# Binder Mutations at the Surface of Nitrogen Regulatory Protein P-II 1

The target is nitrogen regulatory protein P-II 1 from Bacillota.

Target sequence: MKKVEAIIRPEKLREVIEALRTINVTGFTVTQAQGRGQQKNTTGVYRGKSYTVNLHHKIKIEIVVSNHKVQETIQTLIRTAQTGEMGDGKIFVSTIEEMYNIRTGEPDETIDELM

Starting binder sequence: HHLTIEEMEAILFPEFKEIAKILSEEGDVAKAKAAFNSIYKEVAKQFNKDEMLDIFMTAFLNVTIMYINEGDFDTADKFHDFGMEQIIEKFGNQ

Structures and outcomes alike in this document are computed predictions; none was measured in an experiment.

## The outer edge of helix 1 and the Ile17–Arg21 surface

Step 1 introduced the mutation Ile5 to Ser in the starting design, which served as the first current lead. Ile5 sits on the binder's helix 1, where it came only marginally close to the target's Arg36. Computed binding was essentially unchanged, and the lead kept Ile5. Ser5 made no lasting contact with the target. The old side chain had contributed so little that replacing it with a small polar one probably cost little.

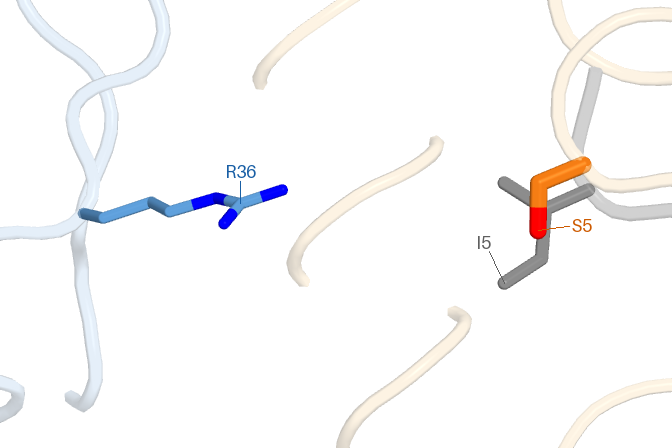
Ile5 to Ser in the binder, with the old side chain in gray, the new one in orange and the target's Arg36 in blue. Dashes in these pictures mark polar contacts in a single prediction; the text goes by what most predictions agree on, which may be fewer bonds.

Step 2 carried the mutation Phe73 to Met. Phe73, on helix 4 of the binder, lay against the target's Ile17 and Arg21. Computed binding went down, so Phe73 stayed in the lead. Met73 still reached both target residues, although binder His80 lost its packing against Leu13. Methionine is nonpolar but has no aromatic ring, which may be what this surface missed.

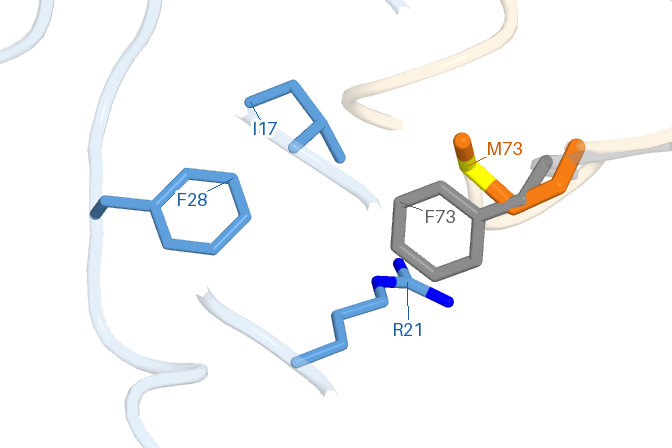
Phe73 to Met in the binder, shown with target residues Ile17, Arg21 and Phe28.

Step 3 took the same position from Phe73 to Tyr, again replacing a side chain packed on Ile17 and Arg21. The calculation neither favored nor disfavored the mutation, and the lead was left as it was. Tyr73 kept both contacts. Tyrosine retains the aromatic ring, a likely reason that it was tolerated.

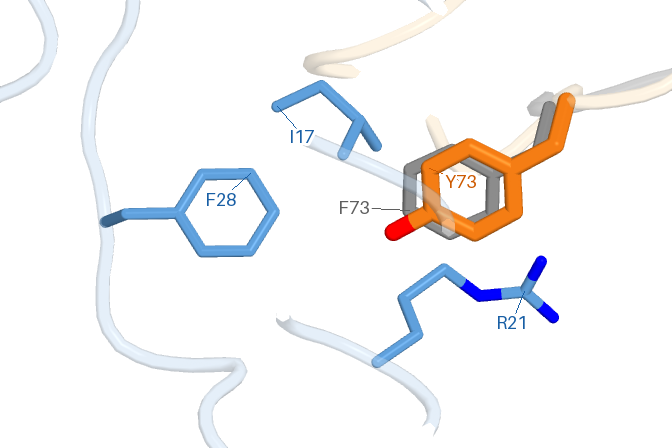
Phe73 to Tyr in the binder, shown with target residues Ile17, Arg21 and Phe28.

## The middle of helix 3, facing Pro10, Gln32 and Ile59

Step 4 made the mutation Leu61 to Ala. Leu61 is on helix 3 of the binder and packed against four target residues: Pro10, Gln32, His57 and Ile59. Computed binding fell drastically, and Leu61 was retained. The model no longer settled on a reliable placement for the complex, so there are no new contacts to compare. Alanine is much smaller than leucine and probably could not fill the space among these residues.

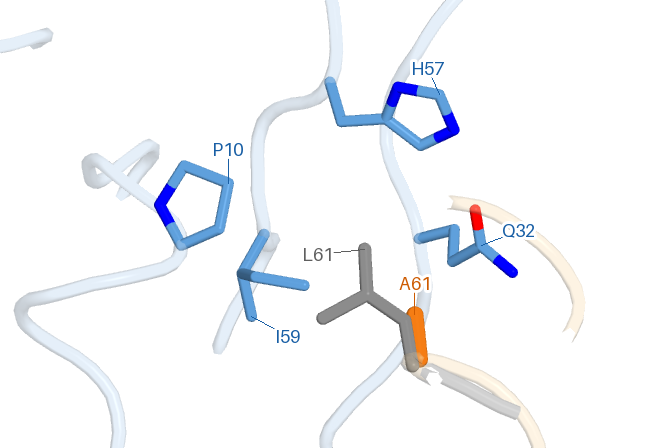
Leu61 to Ala in the binder, shown with target residues Pro10, Gln32, His57 and Ile59.

Step 5 combined Met57 to Asn, Thr58 to Ser, Ile65 to Asn and Asn93 to Leu. In the current lead, Met57 packed on Pro10, Leu55 and His57 of the target. Thr58 hydrogen-bonded to Gln32 through its backbone and also to His57, while Ile65 packed on Val30, Thr31 and Gln32. Asn93, in the loop near the binder's C-terminus, only grazed Thr52. The combination was strongly disfavored by the calculation and was not carried forward. No dependable arrangement of the complex emerged. Two nonpolar side chains had become polar, which may have weakened the packing, but the separate effects of the four mutations cannot be told apart.

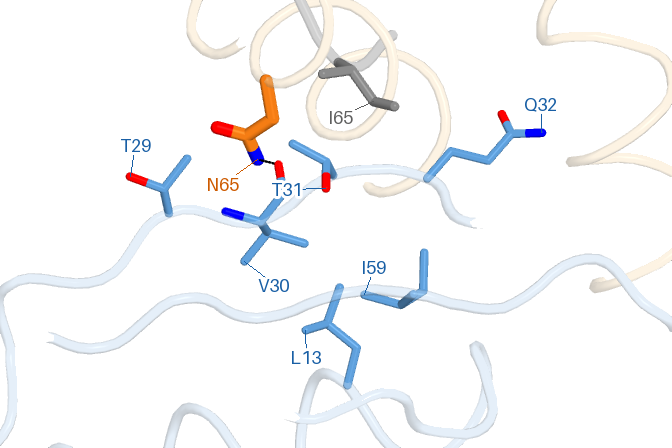
Ile65 to Asn in the binder, shown with target residues Leu13, Thr29, Val30, Thr31, Gln32 and Ile59.

## Asn69 and its neighbors beside Val30

Step 6 tried Asn69 to Leu. Asn69, further along helix 3, used its side chain to hydrogen-bond to the backbone of the target's Val30. Computed binding went down, and the lead kept Asn69. Leu69 was left with only slight contact to Phe28, Thr29 and Val30. Some contacts made by binder residues Asp54, Met57 and Ile65 disappeared as well. A leucine side chain cannot form hydrogen bonds, so the loss of that link is a plausible cause.

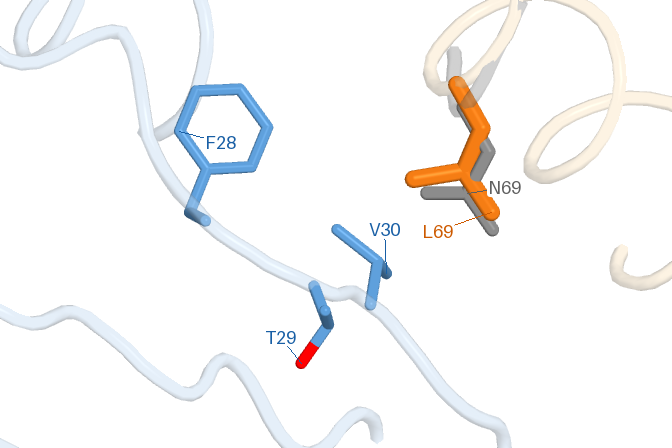
Asn69 to Leu in the binder, shown with target residues Phe28, Thr29 and Val30.

Step 7 returned to the other end of helix 3 with Met57 to Phe, at the residue packed on Pro10, Leu55 and His57. The mutation was disfavored by the calculation, so Met57 remained. Phe57 still packed on Pro10 and Leu55 but no longer on His57. On helix 4, His80 lost its hydrogen bond to the backbone of Pro10 and its packing on Glu11 and Leu13. The bulkier, more rigid ring may have fitted less well here than methionine.

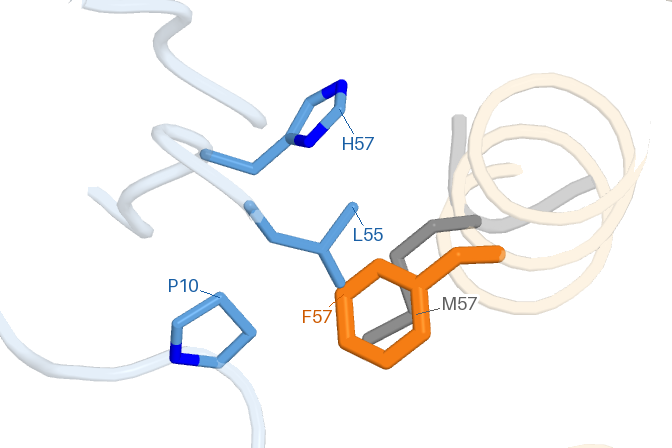
Met57 to Phe in the binder, shown with target residues Pro10, Leu55 and His57.

Step 8 joined four mutations: Leu53 to Tyr, Ile68 to Leu, Asn69 to Trp and Asp81 to Leu. Leu53 had packed on the target's Asn54, Ile68 on Leu13 and Ile17, and Asn69 had its hydrogen bond to the Val30 backbone. Asp81, on helix 4, formed a salt bridge with Arg47, packed on it, and hydrogen-bonded to Tyr46. Computed binding dropped sharply, and none of the four entered the lead. The model gave no trustworthy position for the changed residues. Replacing Asp81 with leucine removed a negative charge facing an arginine, which may have contributed, but the blame cannot be divided among the four.

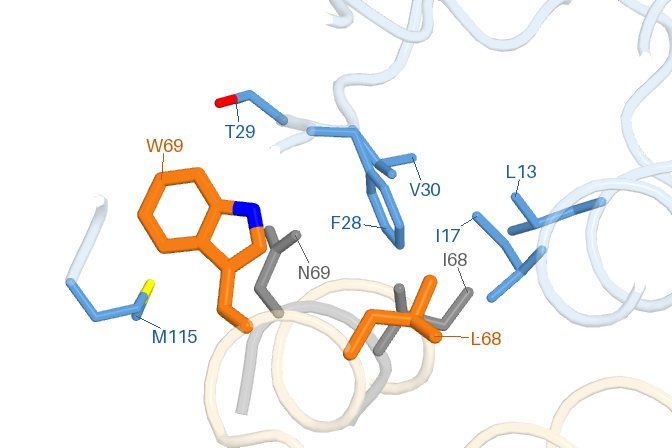
Ile68 to Leu and Asn69 to Trp in the binder, shown with target residues Leu13, Ile17, Phe28, Thr29, Val30 and Met115.

## Peripheral positions and combinations across the helices

Step 9 was Glu85 to Gln, on helix 4 of the binder. Glu85 had no lasting contact with the target in the current lead. Computed binding barely moved, and Glu85 was kept. Gln85 made no lasting contact either. Elsewhere, His80 gained packing on Arg14 but lost it on Tyr46, and Met57 no longer packed on Pro10. The absence of a direct role for either side chain fits the flat result.

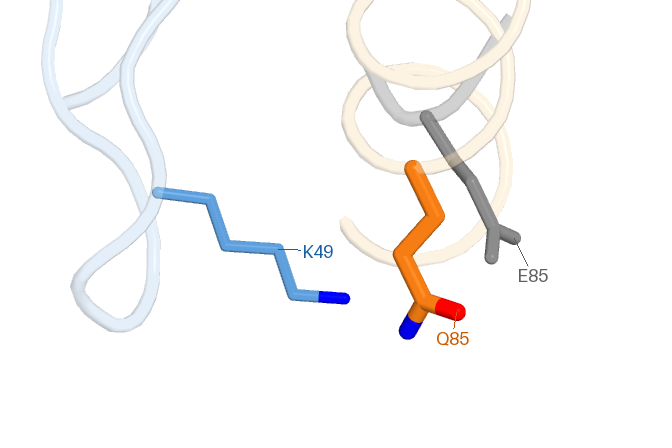
Glu85 to Gln in the binder, shown with the target's Lys49.

Step 10 was Asp50 to Glu, near the start of helix 3. Asp50 came only loosely near Gln39 and Asn54 of the target. The calculation saw no meaningful difference, so the lead still carried Asp50. Glu50 stayed loosely near Gln39 alone. The negative charge was preserved and the contacts were slight to begin with, which may explain the small effect.

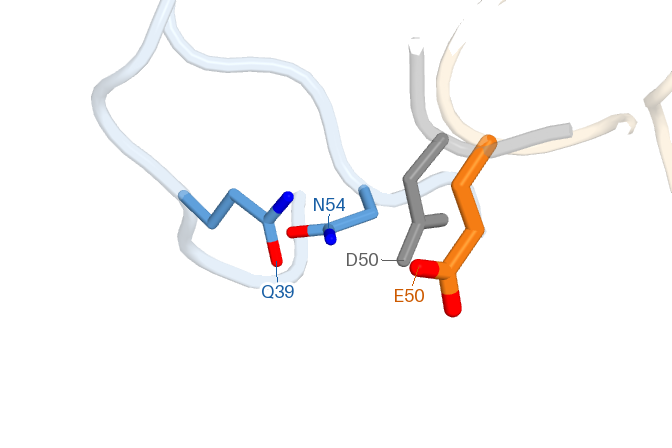
Asp50 to Glu in the binder, shown with target residues Gln39 and Asn54.

Step 11 brought together Met57 to Lys, Thr58 to Asn, Leu61 to Ile and Thr64 to Val. The first three positions held the contacts already described with Pro10, Gln32, Leu55, His57 and Ile59, while Thr64 only skimmed Leu13. The set was disfavored by the calculation, and the lead did not change. Again the model failed to fix the complex in a reliable arrangement. A charged lysine in place of nonpolar Met57 is one possible cause, but the combination does not isolate it.

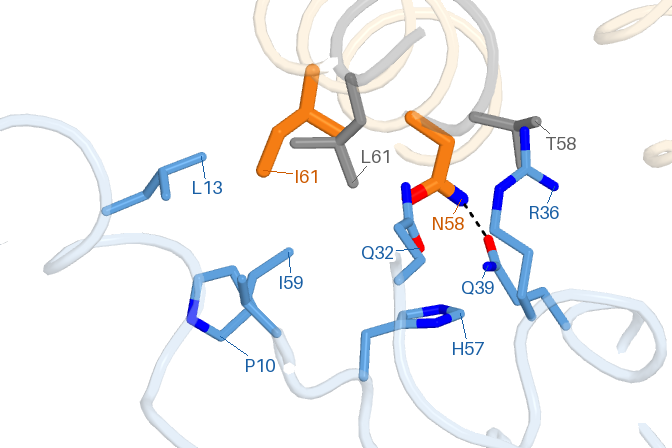
Leu61 to Ile and Thr58 to Asn in the binder, shown with target residues Pro10, Leu13, Gln32, Arg36, Gln39, His57 and Ile59.

Step 12 combined Ile5 to Tyr, Ile65 to Ser, Phe73 to Tyr and Glu85 to Ala. Ile5 was marginal and Glu85 had no lasting contact, whereas Ile65 packed on Val30, Thr31 and Gln32, and Phe73 on Ile17 and Arg21. Computed binding went down, leaving the lead intact. Tyr5 now packed on Arg36, and Tyr73 added Phe28 to its contacts, but Ser65 kept only Val30. The smaller, polar serine may have cost more than the other contacts returned, though the four effects remain entangled.

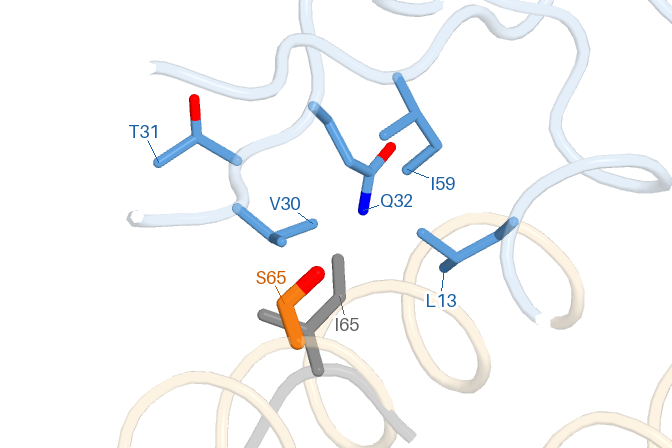
Ile65 to Ser in the binder, shown with target residues Leu13, Val30, Thr31, Gln32 and Ile59.

## Helix 4 over Pro10–Arg14, and helix 3 revisited

Step 13 changed His80 to Tyr. His80, in the middle of helix 4, hydrogen-bonded to the backbone of Pro10 and packed on Glu11, Leu13 and Tyr46 of the target. Computed binding went up, and Tyr80 was carried into a new current lead. Its side chain hydrogen-bonded to the backbones of Pro10 and Glu11 and packed on Leu13, Arg14 and Tyr46. A few contacts from Leu53, Met57 and Asp81 were lost. Tyrosine offers a larger aromatic surface while keeping a polar group, which may suit this mixed patch.

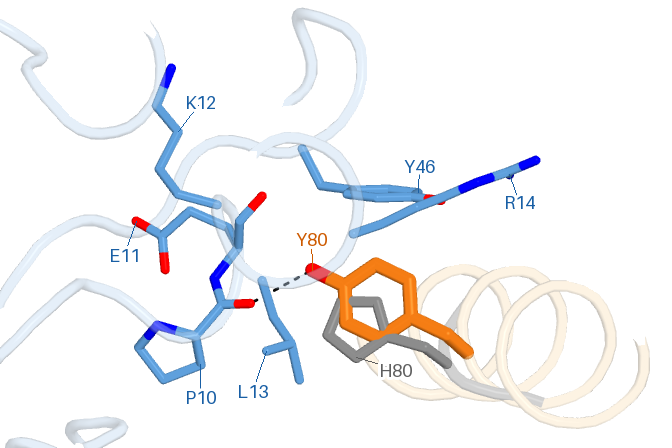
His80 to Tyr in the binder, shown with target residues Pro10, Glu11, Lys12, Leu13, Arg14 and Tyr46.

Step 14 repeated Asn69 to Leu, now in the lead containing Tyr80. Asn69 still hydrogen-bonded to the backbone of Val30. The mutation was disfavored by the calculation, and Asn69 stayed. The binder shifted on the target: Leu69 packed on Val30, and its backbone hydrogen-bonded to Arg21. Several neighboring contacts were exchanged, including the loss of Leu61's packing on Ile59. As before, leucine could not replace the side-chain hydrogen bond, a likely part of the cost.

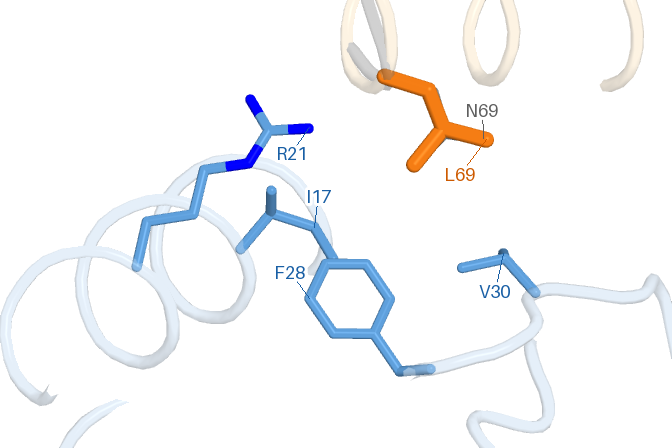
Asn69 to Leu in the binder, with the old binder laid onto the new pose, shown with target residues Ile17, Arg21, Phe28 and Val30.

Step 15 changed Glu89 to Lys, near the end of helix 4. Glu89 had no lasting contact with the target. Computed binding held level, and Glu89 was kept. Lys89 made no lasting contact either, so even a reversal of charge appeared to matter little here.

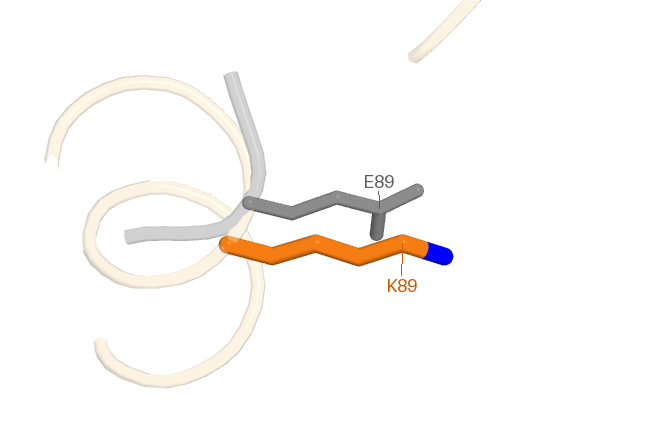
Glu89 to Lys in the binder, with no target residue close enough to be drawn.

Step 16 changed Leu61 to Lys, at the position packed on Pro10, Gln32, His57 and Ile59. The mutation was heavily disfavored by the calculation, and Leu61 stayed in the lead. No dependable placement of the complex was obtained. Lysine is long enough to reach the target, but its charge is probably poorly suited to this largely nonpolar contact.

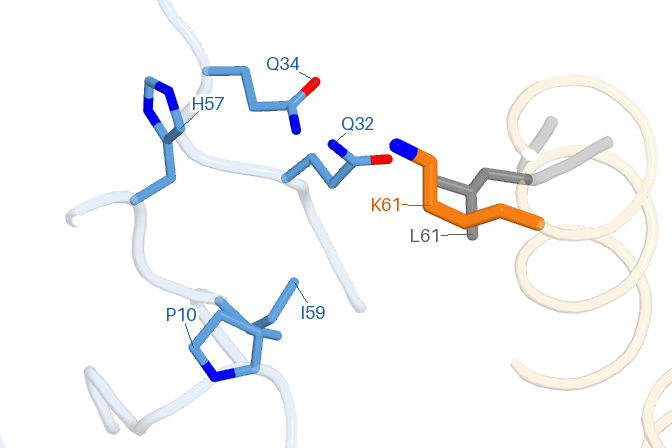
Leu61 to Lys in the binder, shown with target residues Pro10, Gln32, Gln34, His57 and Ile59.

## Helix 4 from Arg14 to Tyr51

Step 17 changed Asp77 to Phe. Asp77, one turn before Tyr80 on helix 4, packed on the target's Arg14 and formed a salt bridge with it. Computed binding went up, and Phe77 joined Tyr80 in the current lead. Phe77 packed on Arg14, Ile17 and Glu18. The salt bridge was gone, but the broader nonpolar contact may have more than made up for it.

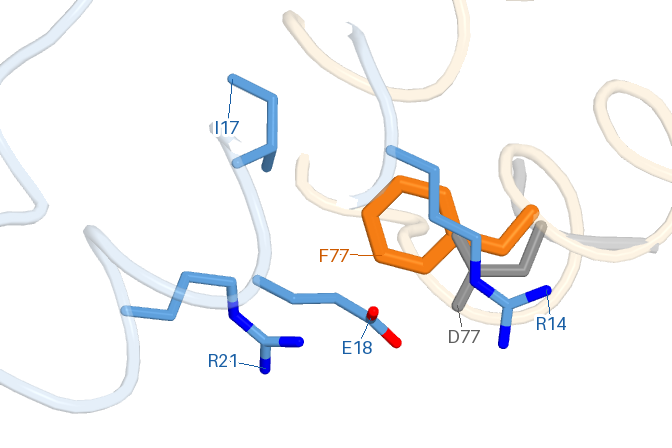
Asp77 to Phe in the binder, shown with target residues Arg14, Ile17, Glu18 and Arg21.

Step 18 combined Ile5 to Glu, Ala10 to Glu, Asn62 to Asp and Met84 to Phe. Ile5 and Ala10 had no lasting target contact, Asn62 hydrogen-bonded to Gln32, and Met84 packed on Glu11. The set was favored by the calculation, and all four mutations were carried forward. Phe84 packed on Pro10, Glu11, Tyr46 and Tyr51, while Asp62 kept the hydrogen bond to Gln32. Glu5 only approached Arg36, and Glu10 touched nothing steadily. The larger aromatic surface of Phe84 is a plausible contributor, but no step isolated it from the other three.

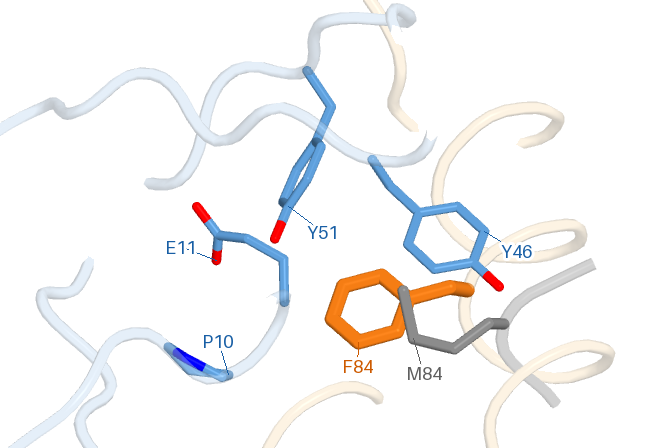
Met84 to Phe in the binder, shown with target residues Pro10, Glu11, Tyr46 and Tyr51.

Step 19 changed Phe77 to Gln, at the residue packed on Arg14, Ile17 and Glu18. Computed binding went down, and Phe77 was retained. Gln77 packed only on Arg14. Its polar side chain offers less nonpolar surface, which fits the loss of contact with Ile17.

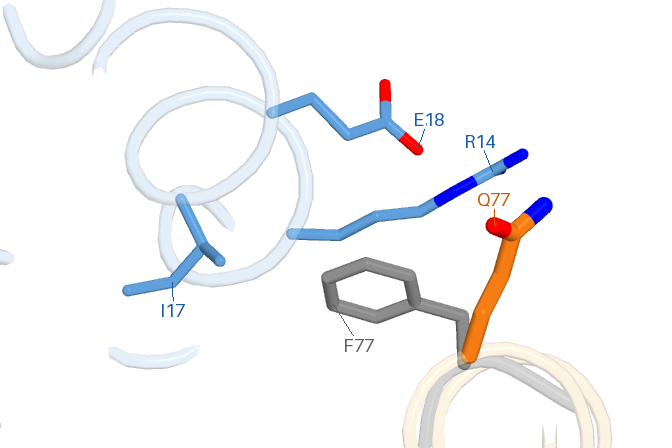
Phe77 to Gln in the binder, shown with target residues Arg14, Ile17 and Glu18.

## The resulting design

The overall best was the lead from step 18, with Ile5 to Glu, Ala10 to Glu, Asn62 to Asp, Asp77 to Phe, His80 to Tyr and Met84 to Phe. Its computed binding was far better than that of the starting design, and its predicted interface was well defined.

Final binder sequence: HHLTEEEMEEILFPEFKEIAKILSEEGDVAKAKAAFNSIYKEVAKQFNKDEMLDIFMTAFLDVTIMYINEGDFDTAFKFYDFGFEQIIEKFGNQ

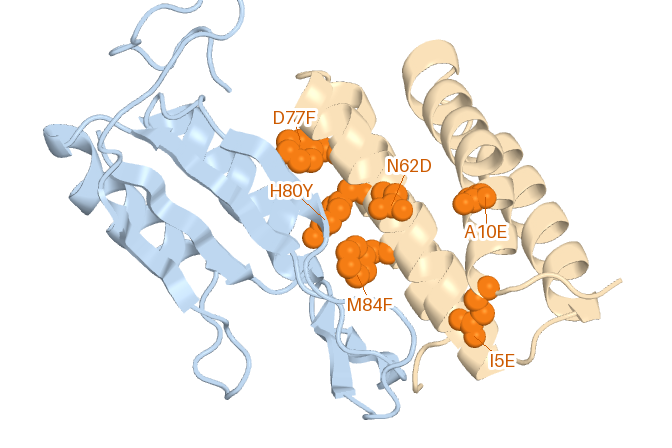
The whole final complex, with the target in pale blue, the binder in pale orange and the side chains that differ from the start as orange spheres.

## What this target wants from a binder

The predictions favor two neighboring helices with different roles. On helix 3, position 61 calls for leucine: alanine and lysine were each heavily disfavored, and isoleucine appeared only in a losing combination. Position 57 favored methionine over phenylalanine. Isoleucine is the safer choice at 65, although its polar replacements were tried only alongside other mutations. Position 69 favors asparagine, which can hydrogen-bond to the backbone of Val30; leucine was disfavored in two different leads.

On helix 4, the predictions favor aromatic side chains along the target's Pro10–Arg21 surface. Phenylalanine or tyrosine served at 73, phenylalanine surpassed both aspartate and glutamine at 77, and tyrosine surpassed histidine at 80. Phenylalanine at 84 is promising, but its benefit was never separated from its companions. Asp81 is worth keeping for its predicted salt bridges with Arg14 and Arg47, though it was replaced only within a losing set.

The main things to avoid are shrinking or charging the Leu61 contact and giving up the Asn69 hydrogen bond for nonpolar bulk. Single mutations at positions 5, 50, 85 and 89 changed little, so the predictions place the greater leverage in the packed centers of helices 3 and 4.